# Tuning a minibinder against a DUF6916 protein

The target is a DUF6916 domain-containing protein from Ilumatobacter sp.

Target sequence: MEHEDVTPEAFEAVVETEFTLPLADGGTYAVALASCTRLTATPGAPRAEPFTLLFDGPPGPHLPQGTFTFTHATLGDVTIFVVPLGPGPDGRHRYEAVFN

Starting binder: GRYYDLNGHPAEIEALVVFDEDGNILYSHNPEEISDEILEKARKLVEEYRKKGLERVYIFITEEGDAYALIIIEDHVLLYKLLRERLR

Predicted starting complex, target first:
Amino acid sequence: MEHEDVTPEAFEAVVETEFTLPLADGGTYAVALASCTRLTATPGAPRAEPFTLLFDGPPGPHLPQGTFTFTHATLGDVTIFVVPLGPGPDGRHRYEAVFN
Amino acid sequence: GRYYDLNGHPAEIEALVVFDEDGNILYSHNPEEISDEILEKARKLVEEYRKKGLERVYIFITEEGDAYALIIIEDHVLLYKLLRERLR
């Protein structure tokens, strides 16, 4: 996914779809995009249309905060800095990615 | 330095704390880099936002030049200390 294609519209179009992260052991870690929420622009920030992504991951093991390259069926490879939010109401781990 | 978003430029946070809506810490990275004064300021801003129904990103800079981003989500809050060299 090219930088100029990183828009809230692109992610809004793929809410409720899966992003996968290949692991060193040959397995995968899958998260689902739960929401894309547009934010109010901050004066002086580089992004004209800021937004945040909320991902639902599985219960059990979780990712640390960091930058990961996920694979998505229509967006291709997407490199995203995520922050773990701890388990949500259903026990699954959630992650936030802010594009400010 | 200039301001960078977290997904526009890699690895630009110095510290991170995630709170639940009761103020319990759910996750942290280098929390010792965030003073108790800043944590208290963040908790007060969250309380103010909930009363007014305002949400999202709150960026503030201390007199010492440290920049923080506070992101308020329904059941949790993210507080970032931004890497100072990249904010000017």

Every structure and binding outcome here is computed, and nothing has been measured.

## The binder's first loop and its strands

Problem: What do the binder swaps N7Y and L16F do to the starting design, our first reference?

Solution: The variant is predicted to bind worse. In the reference, binder N7 hydrogen-bonds to the backbone of target F81 and V98, and binder L16 rests on target V83. The larger aromatic rings may not fit, but the variant's pose is too uncertain to tell.

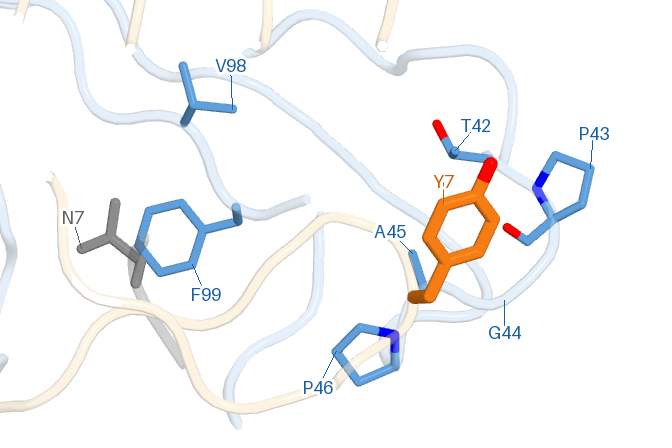
N7Y overlaid on the earlier pose near target V98 and F99, with the old side chain gray, the new one orange and target residues blue. The close-ups each come from a single predicted structure, whose polar contacts are dashed; the text follows the consensus of the predictions, so the two can differ.

Problem: How do I73F and H76N fare on the binder's fourth and fifth strands?

Solution: They score below the reference. Binder I73 originally grazes target E96, while H76 lies against target L85. Again no reliable pose emerges, so the cause stays open.

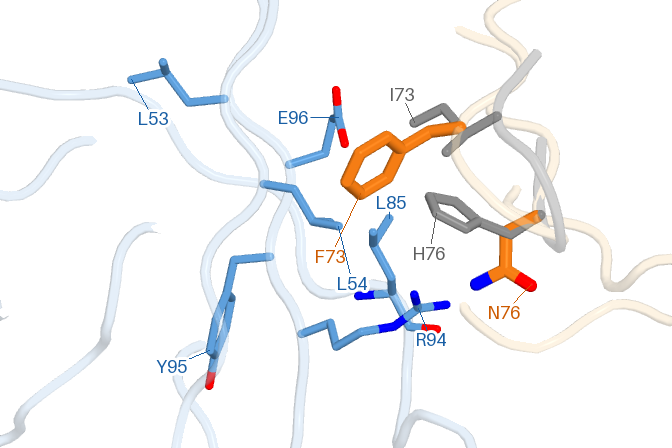
I73F and H76N overlaid on the earlier pose near target L85, R94 and E96.

Problem: What about Y4F and N7Q in the binder's first loop?

Solution: Computed binding goes up, making this the new reference. Binder Q7 keeps an amide and its hydrogen bonds to the backbone of target F81 and V98. Position 4, previously without a steady contact, now bonds through its backbone to target N100. Salt bridges to target R47 and R94 disappear, and neither swap can be credited alone.

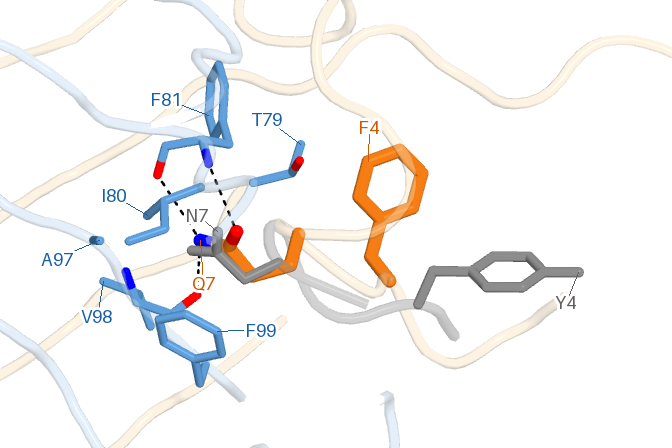
N7Q and Y4F, with target F81, V98 and F99.

## Around target Q65 and the neighboring strands

Problem: What follows from L16I and H29D on the binder's first two strands?

Solution: The pair scores far above the reference and replaces it. Binder I16 covers target V83 as leucine did. Where H29 only brushed target Q65, D29 forms a hydrogen bond, as suits a carboxylate facing an amide. Binder Y27 also settles onto V83, so the gain may have several sources.

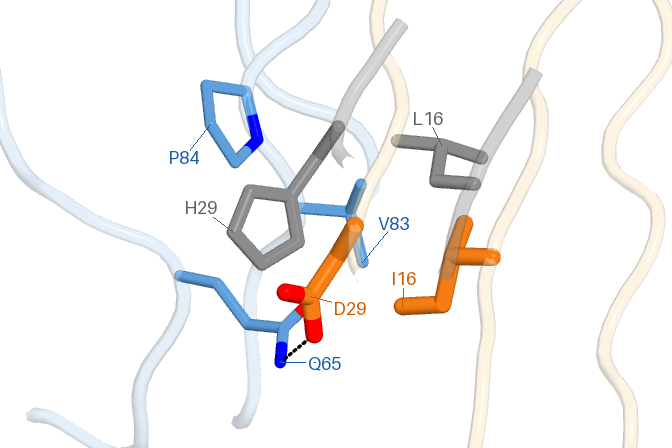
L16I and H29D, with target Q65, V83 and P84.

Problem: How does the binder respond to Y27A and R56H?

Solution: It becomes a poorer predicted binder and docks differently. Binder Y27 covered target V83 and P84, but A27 sits by target L39 and P50. Binder H56 moves from the edge of target L39 and T40 to V83 and P84. Losing the broad ring may help unseat the binder.

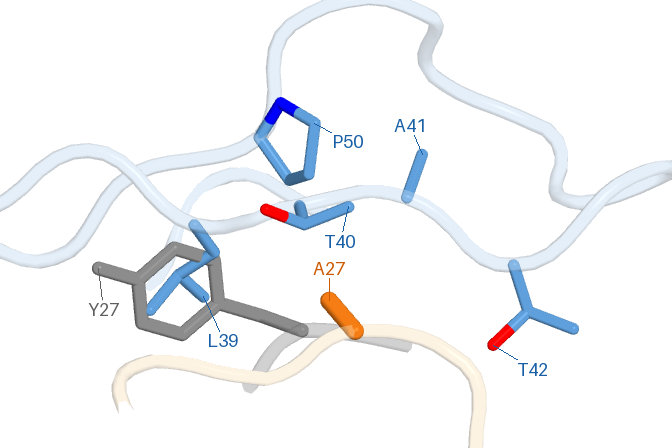
Y27A with target L39 and P50, the old binder overlaid on the new pose.

Problem: What is the effect of binder swaps L26Q and H76K?

Solution: Together they are predicted to be neutral, so the reference stays. Binder K76 makes a salt bridge with target E96, replacing histidine's hydrogen bond and its packing on target L85. Position 26 loses a marginal contact, and binder Y27 slips off target V83 and P84. Gains and losses may cancel.

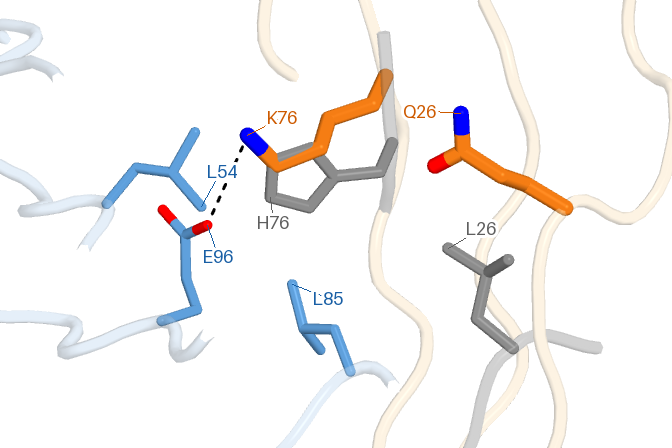
H76K and L26Q, with target L54, L85 and E96.

Problem: What happens with D29E and I73T in the binder?

Solution: Computed binding falls sharply. Binder E29 still hydrogen-bonds to target Q65. The smaller, polar T73 barely reaches target T52, which isoleucine sat against, and binder I71 leaves target L39. Thinner hydrophobic packing is a plausible cause, though the swaps are not separated.

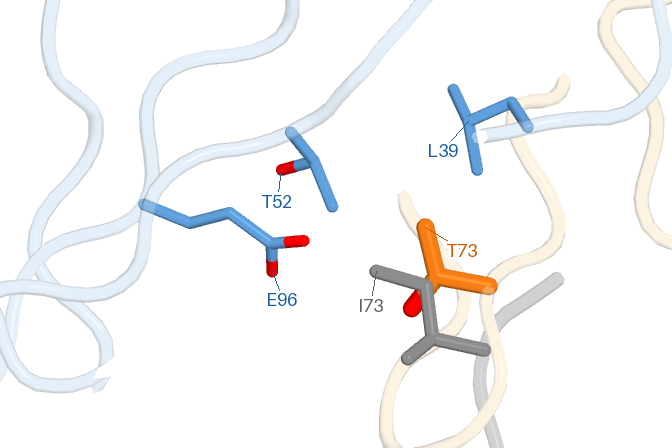
I73T, with target L39, T52 and E96.

## The target's L39 loop and V98

Problem: How do P10W, in a binder loop, and V57L, on its third strand, compare with the reference?

Solution: They score below it. Binder W10 keeps proline's contact with target F81 and adds T67. Binder L57 retains backbone bonds to target T40 and T42 while also reaching A41 and P50. These added contacts do not explain the drop.

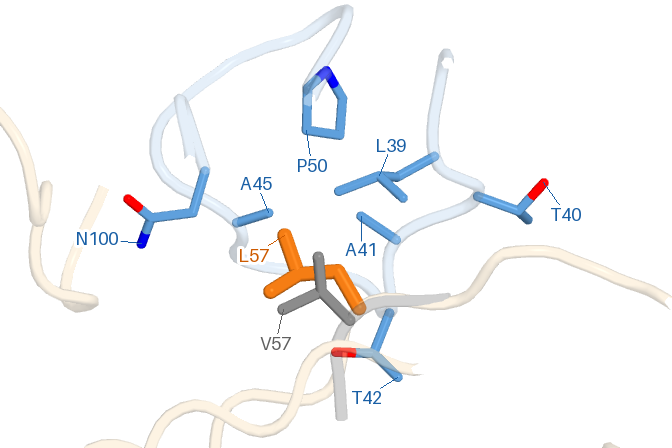
V57L, with target L39, T40, A41, T42 and P50.

Problem: What does Y80V do on the binder's fifth strand?

Solution: Computed binding holds about level, and the reference stays. Binder Y80 lies on target V83 and V98, whereas valine makes no lasting contact. The ring appears dispensable, perhaps because binder Q7 picks up packing on V98.

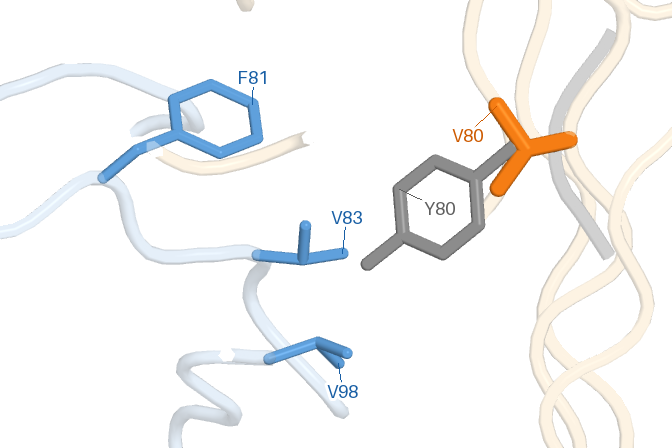
Y80V, with target F81, V83 and V98.

Problem: And the binder loop swaps Y3L and E55K?

Solution: The variant scores about the same and is not kept. Binder L3 gives up tyrosine's contacts with target T42, A45, P46 and N100. Binder K55 touches target T37 and bonds to T40 just as glutamate did. Those bonds use the binder's backbone, which may be why reversing the charge is tolerated.

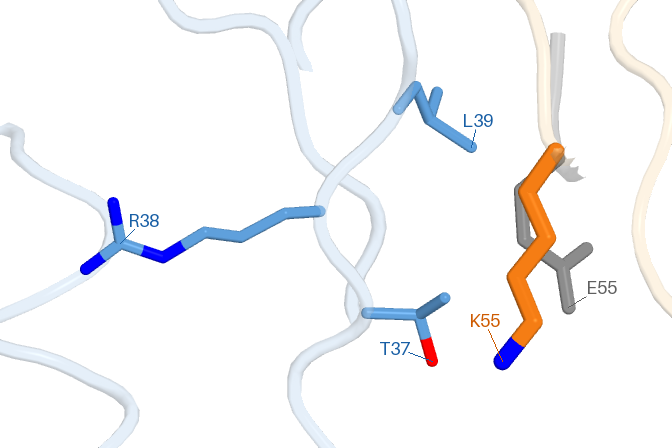
E55K, with target T37, R38 and L39.

Problem: What comes of I59A on the binder's third strand?

Solution: The swap is predicted to be beneficial and joins the reference. Both residues only skim target T42, so direct contact does not explain the gain. Less bulk may let the strand resettle: binder R56 now meets target T37, while V57 leaves target L39.

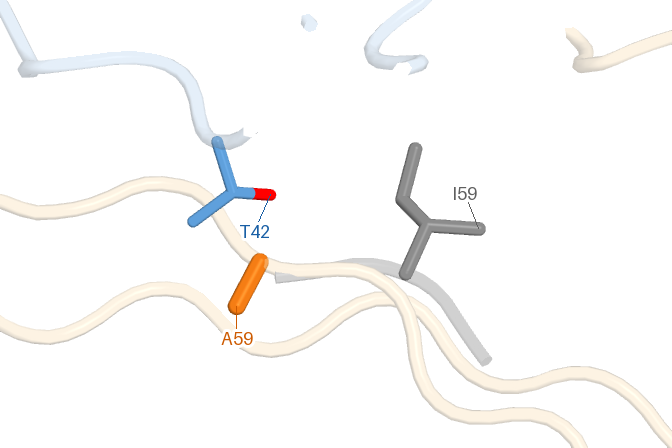
I59A with target T42, the old binder overlaid on the new pose.

## Around target E96

Problem: What if the binder carries L26Q and I71E?

Solution: It is predicted to bind far worse. Position 26 stays at the fringe of target L85. Binder I71 sat against target L39 and V98, while E71 leaves V98, hydrogen-bonds to target T52 and comes close to target E96. Repulsion between the carboxylates is a reasonable suspect, since L26Q also appeared in a neutral trial, but I71E is not tested alone.

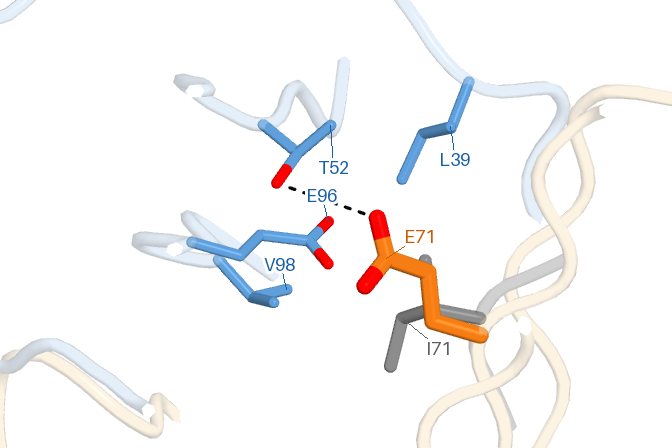
I71E, with target L39, T52, E96 and V98.

Problem: How do binder swaps I71V and H76R work out?

Solution: They give a better predicted binder, which becomes the reference. Binder V71 keeps target V98 but lets go of L39. Binder R76 trades histidine's hydrogen bond to target E96 for a salt bridge and shifts from target L85 to L54, despite the positive target R94 nearby. Lysine made that bridge in a neutral trial, so charge alone may not account for the gain.

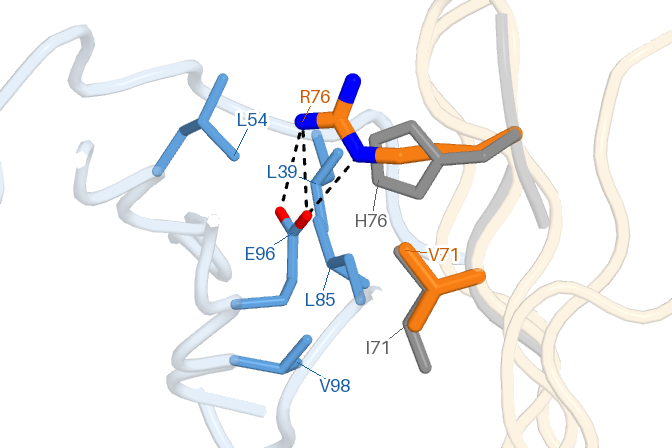
H76R and I71V, with target L39, L54, L85, E96 and V98.

Problem: What does R76Y do at that same binder position?

Solution: Computed binding goes down. Like histidine, Y76 rests on target L85 and hydrogen-bonds to E96, giving up the salt bridge and the L54 contact. This lone swap suggests that arginine's combination of charge and reach suits the site better.

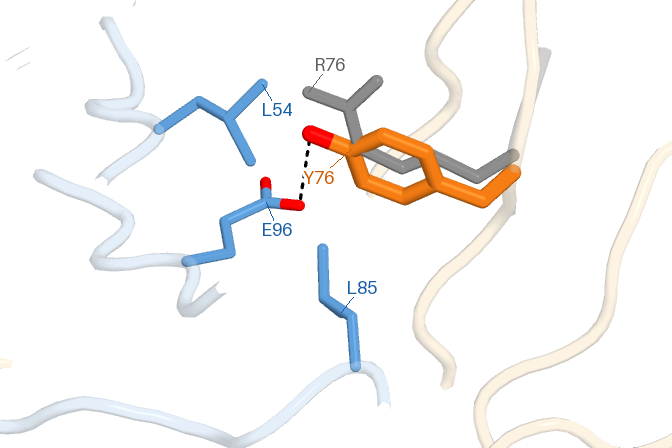
R76Y, with target L54, L85 and E96.

## Around target F81 and V83

Problem: Where do Y3F and D75G, both in binder loops, leave the design?

Solution: They leave it scoring below the reference. Binder residue 3 moves from target P46 to V98 and N100, and binder L6 loses its hold on those residues. G75 drops a faint contact with target R94. The rearranged N-terminus or glycine's flexibility could be responsible.

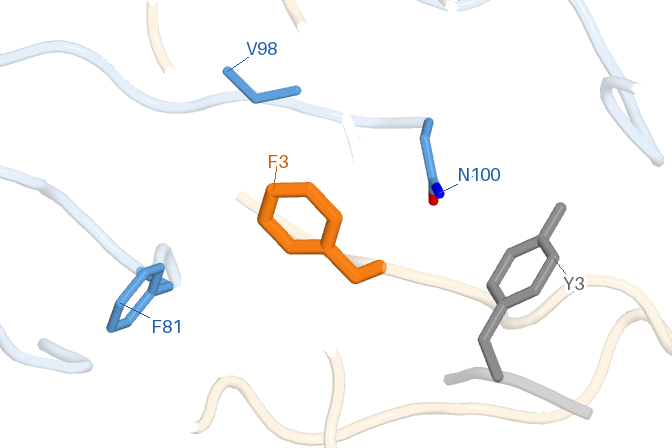
Y3F with target F81, V98 and N100, the old binder overlaid on the new pose.

Problem: How does V18Y fare on the binder's first strand?

Solution: It is predicted to be strongly deleterious. Binder V18 hardly reaches target V83 and L85, while tyrosine lies on L85 and hydrogen-bonds to target R94. However, binder Y27 loses its bond to target Q65 and its packing on V83, suggesting that the new ring crowds a more useful neighbor.

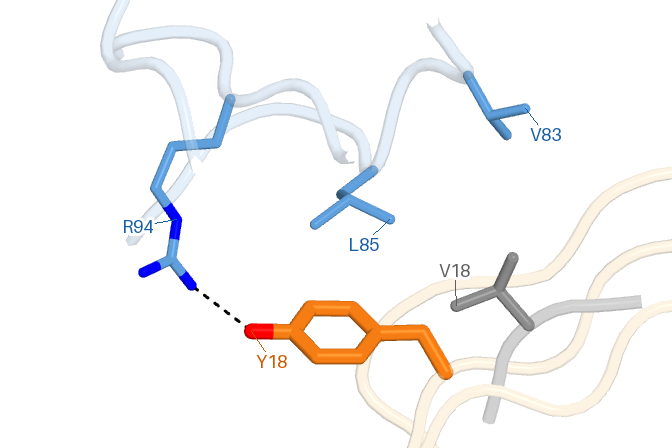
V18Y, with target V83, L85 and R94.

Problem: What changes with Y27F on the binder's second strand?

Solution: The variant is predicted to bind worse. Binder F27 still covers target V83 and P84 but cannot hydrogen-bond to target Q65. Only the hydroxyl is removed, so that bond probably matters.

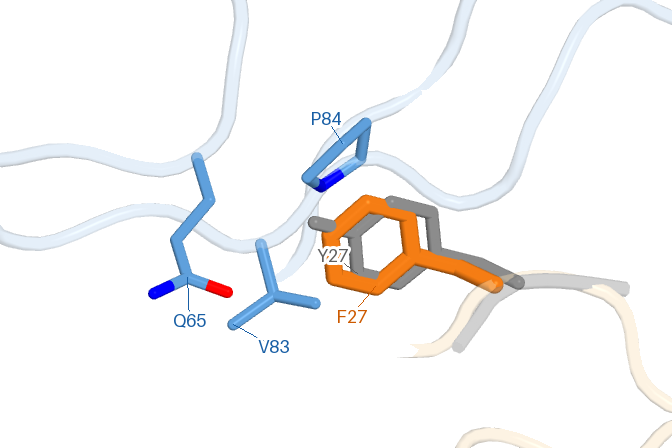
Y27F, with target Q65, V83 and P84.

Problem: What do binder swaps Q7A and A59L bring?

Solution: The pair scores far below the reference, with no dependable pose. Alanine lacks the amide that binder Q7 offers to the backbone of target F81 and V98, and L59 restores bulk near target T42. Either could contribute.

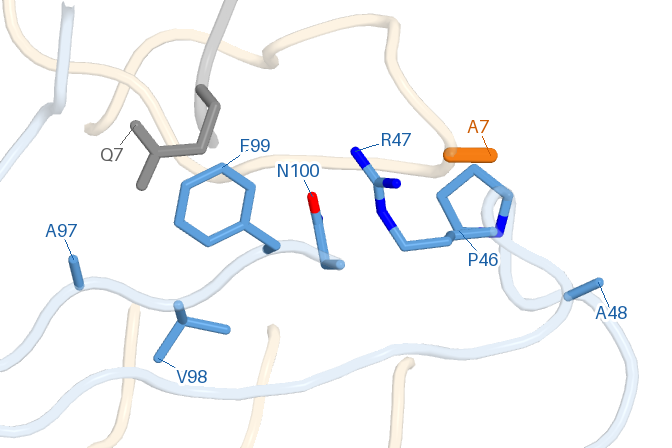
Q7A overlaid on the earlier pose near target V98, F99 and N100.

## What this target wants

The best design carries Y4F, N7Q, L16I, H29D, I59A, I71V and H76R. It is predicted to bind far better than the start, with a confidently modelled interface.

Final binder: GRYFDLQGHPAEIEAIVVFDEDGNILYSDNPEEISDEILEKARKLVEEYRKKGLERVYAFITEEGDAYALVIIEDRVLLYKLLRERLR

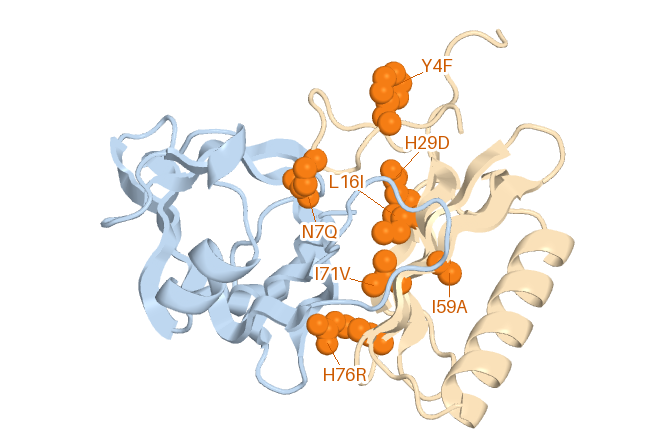
The final complex, with the target pale blue, the binder pale orange and side chains that differ from the start as orange spheres.

The predictions favor an amide at binder position 7, facing the backbone of target F81 and V98. Around target V83 and Q65, they favor a branched hydrophobic residue at binder 16, tyrosine with its hydroxyl at 27, and aspartate at 29.

The binder's third strand pairs with the backbone of target T40 and T42 through R56 and Y58, and scores better with a small residue at 59. Nonpolar side chains at binder 71 and 73 suit target V98 and T52, while arginine at 76 suits target E96 and L54.

The predictions argue against tyrosine at binder 18 and, less directly, against removing the amide at 7, placing an acid at 71 or shrinking 73 to a polar residue. Added contacts are not enough, especially when they come at the cost of those made by binder Y27.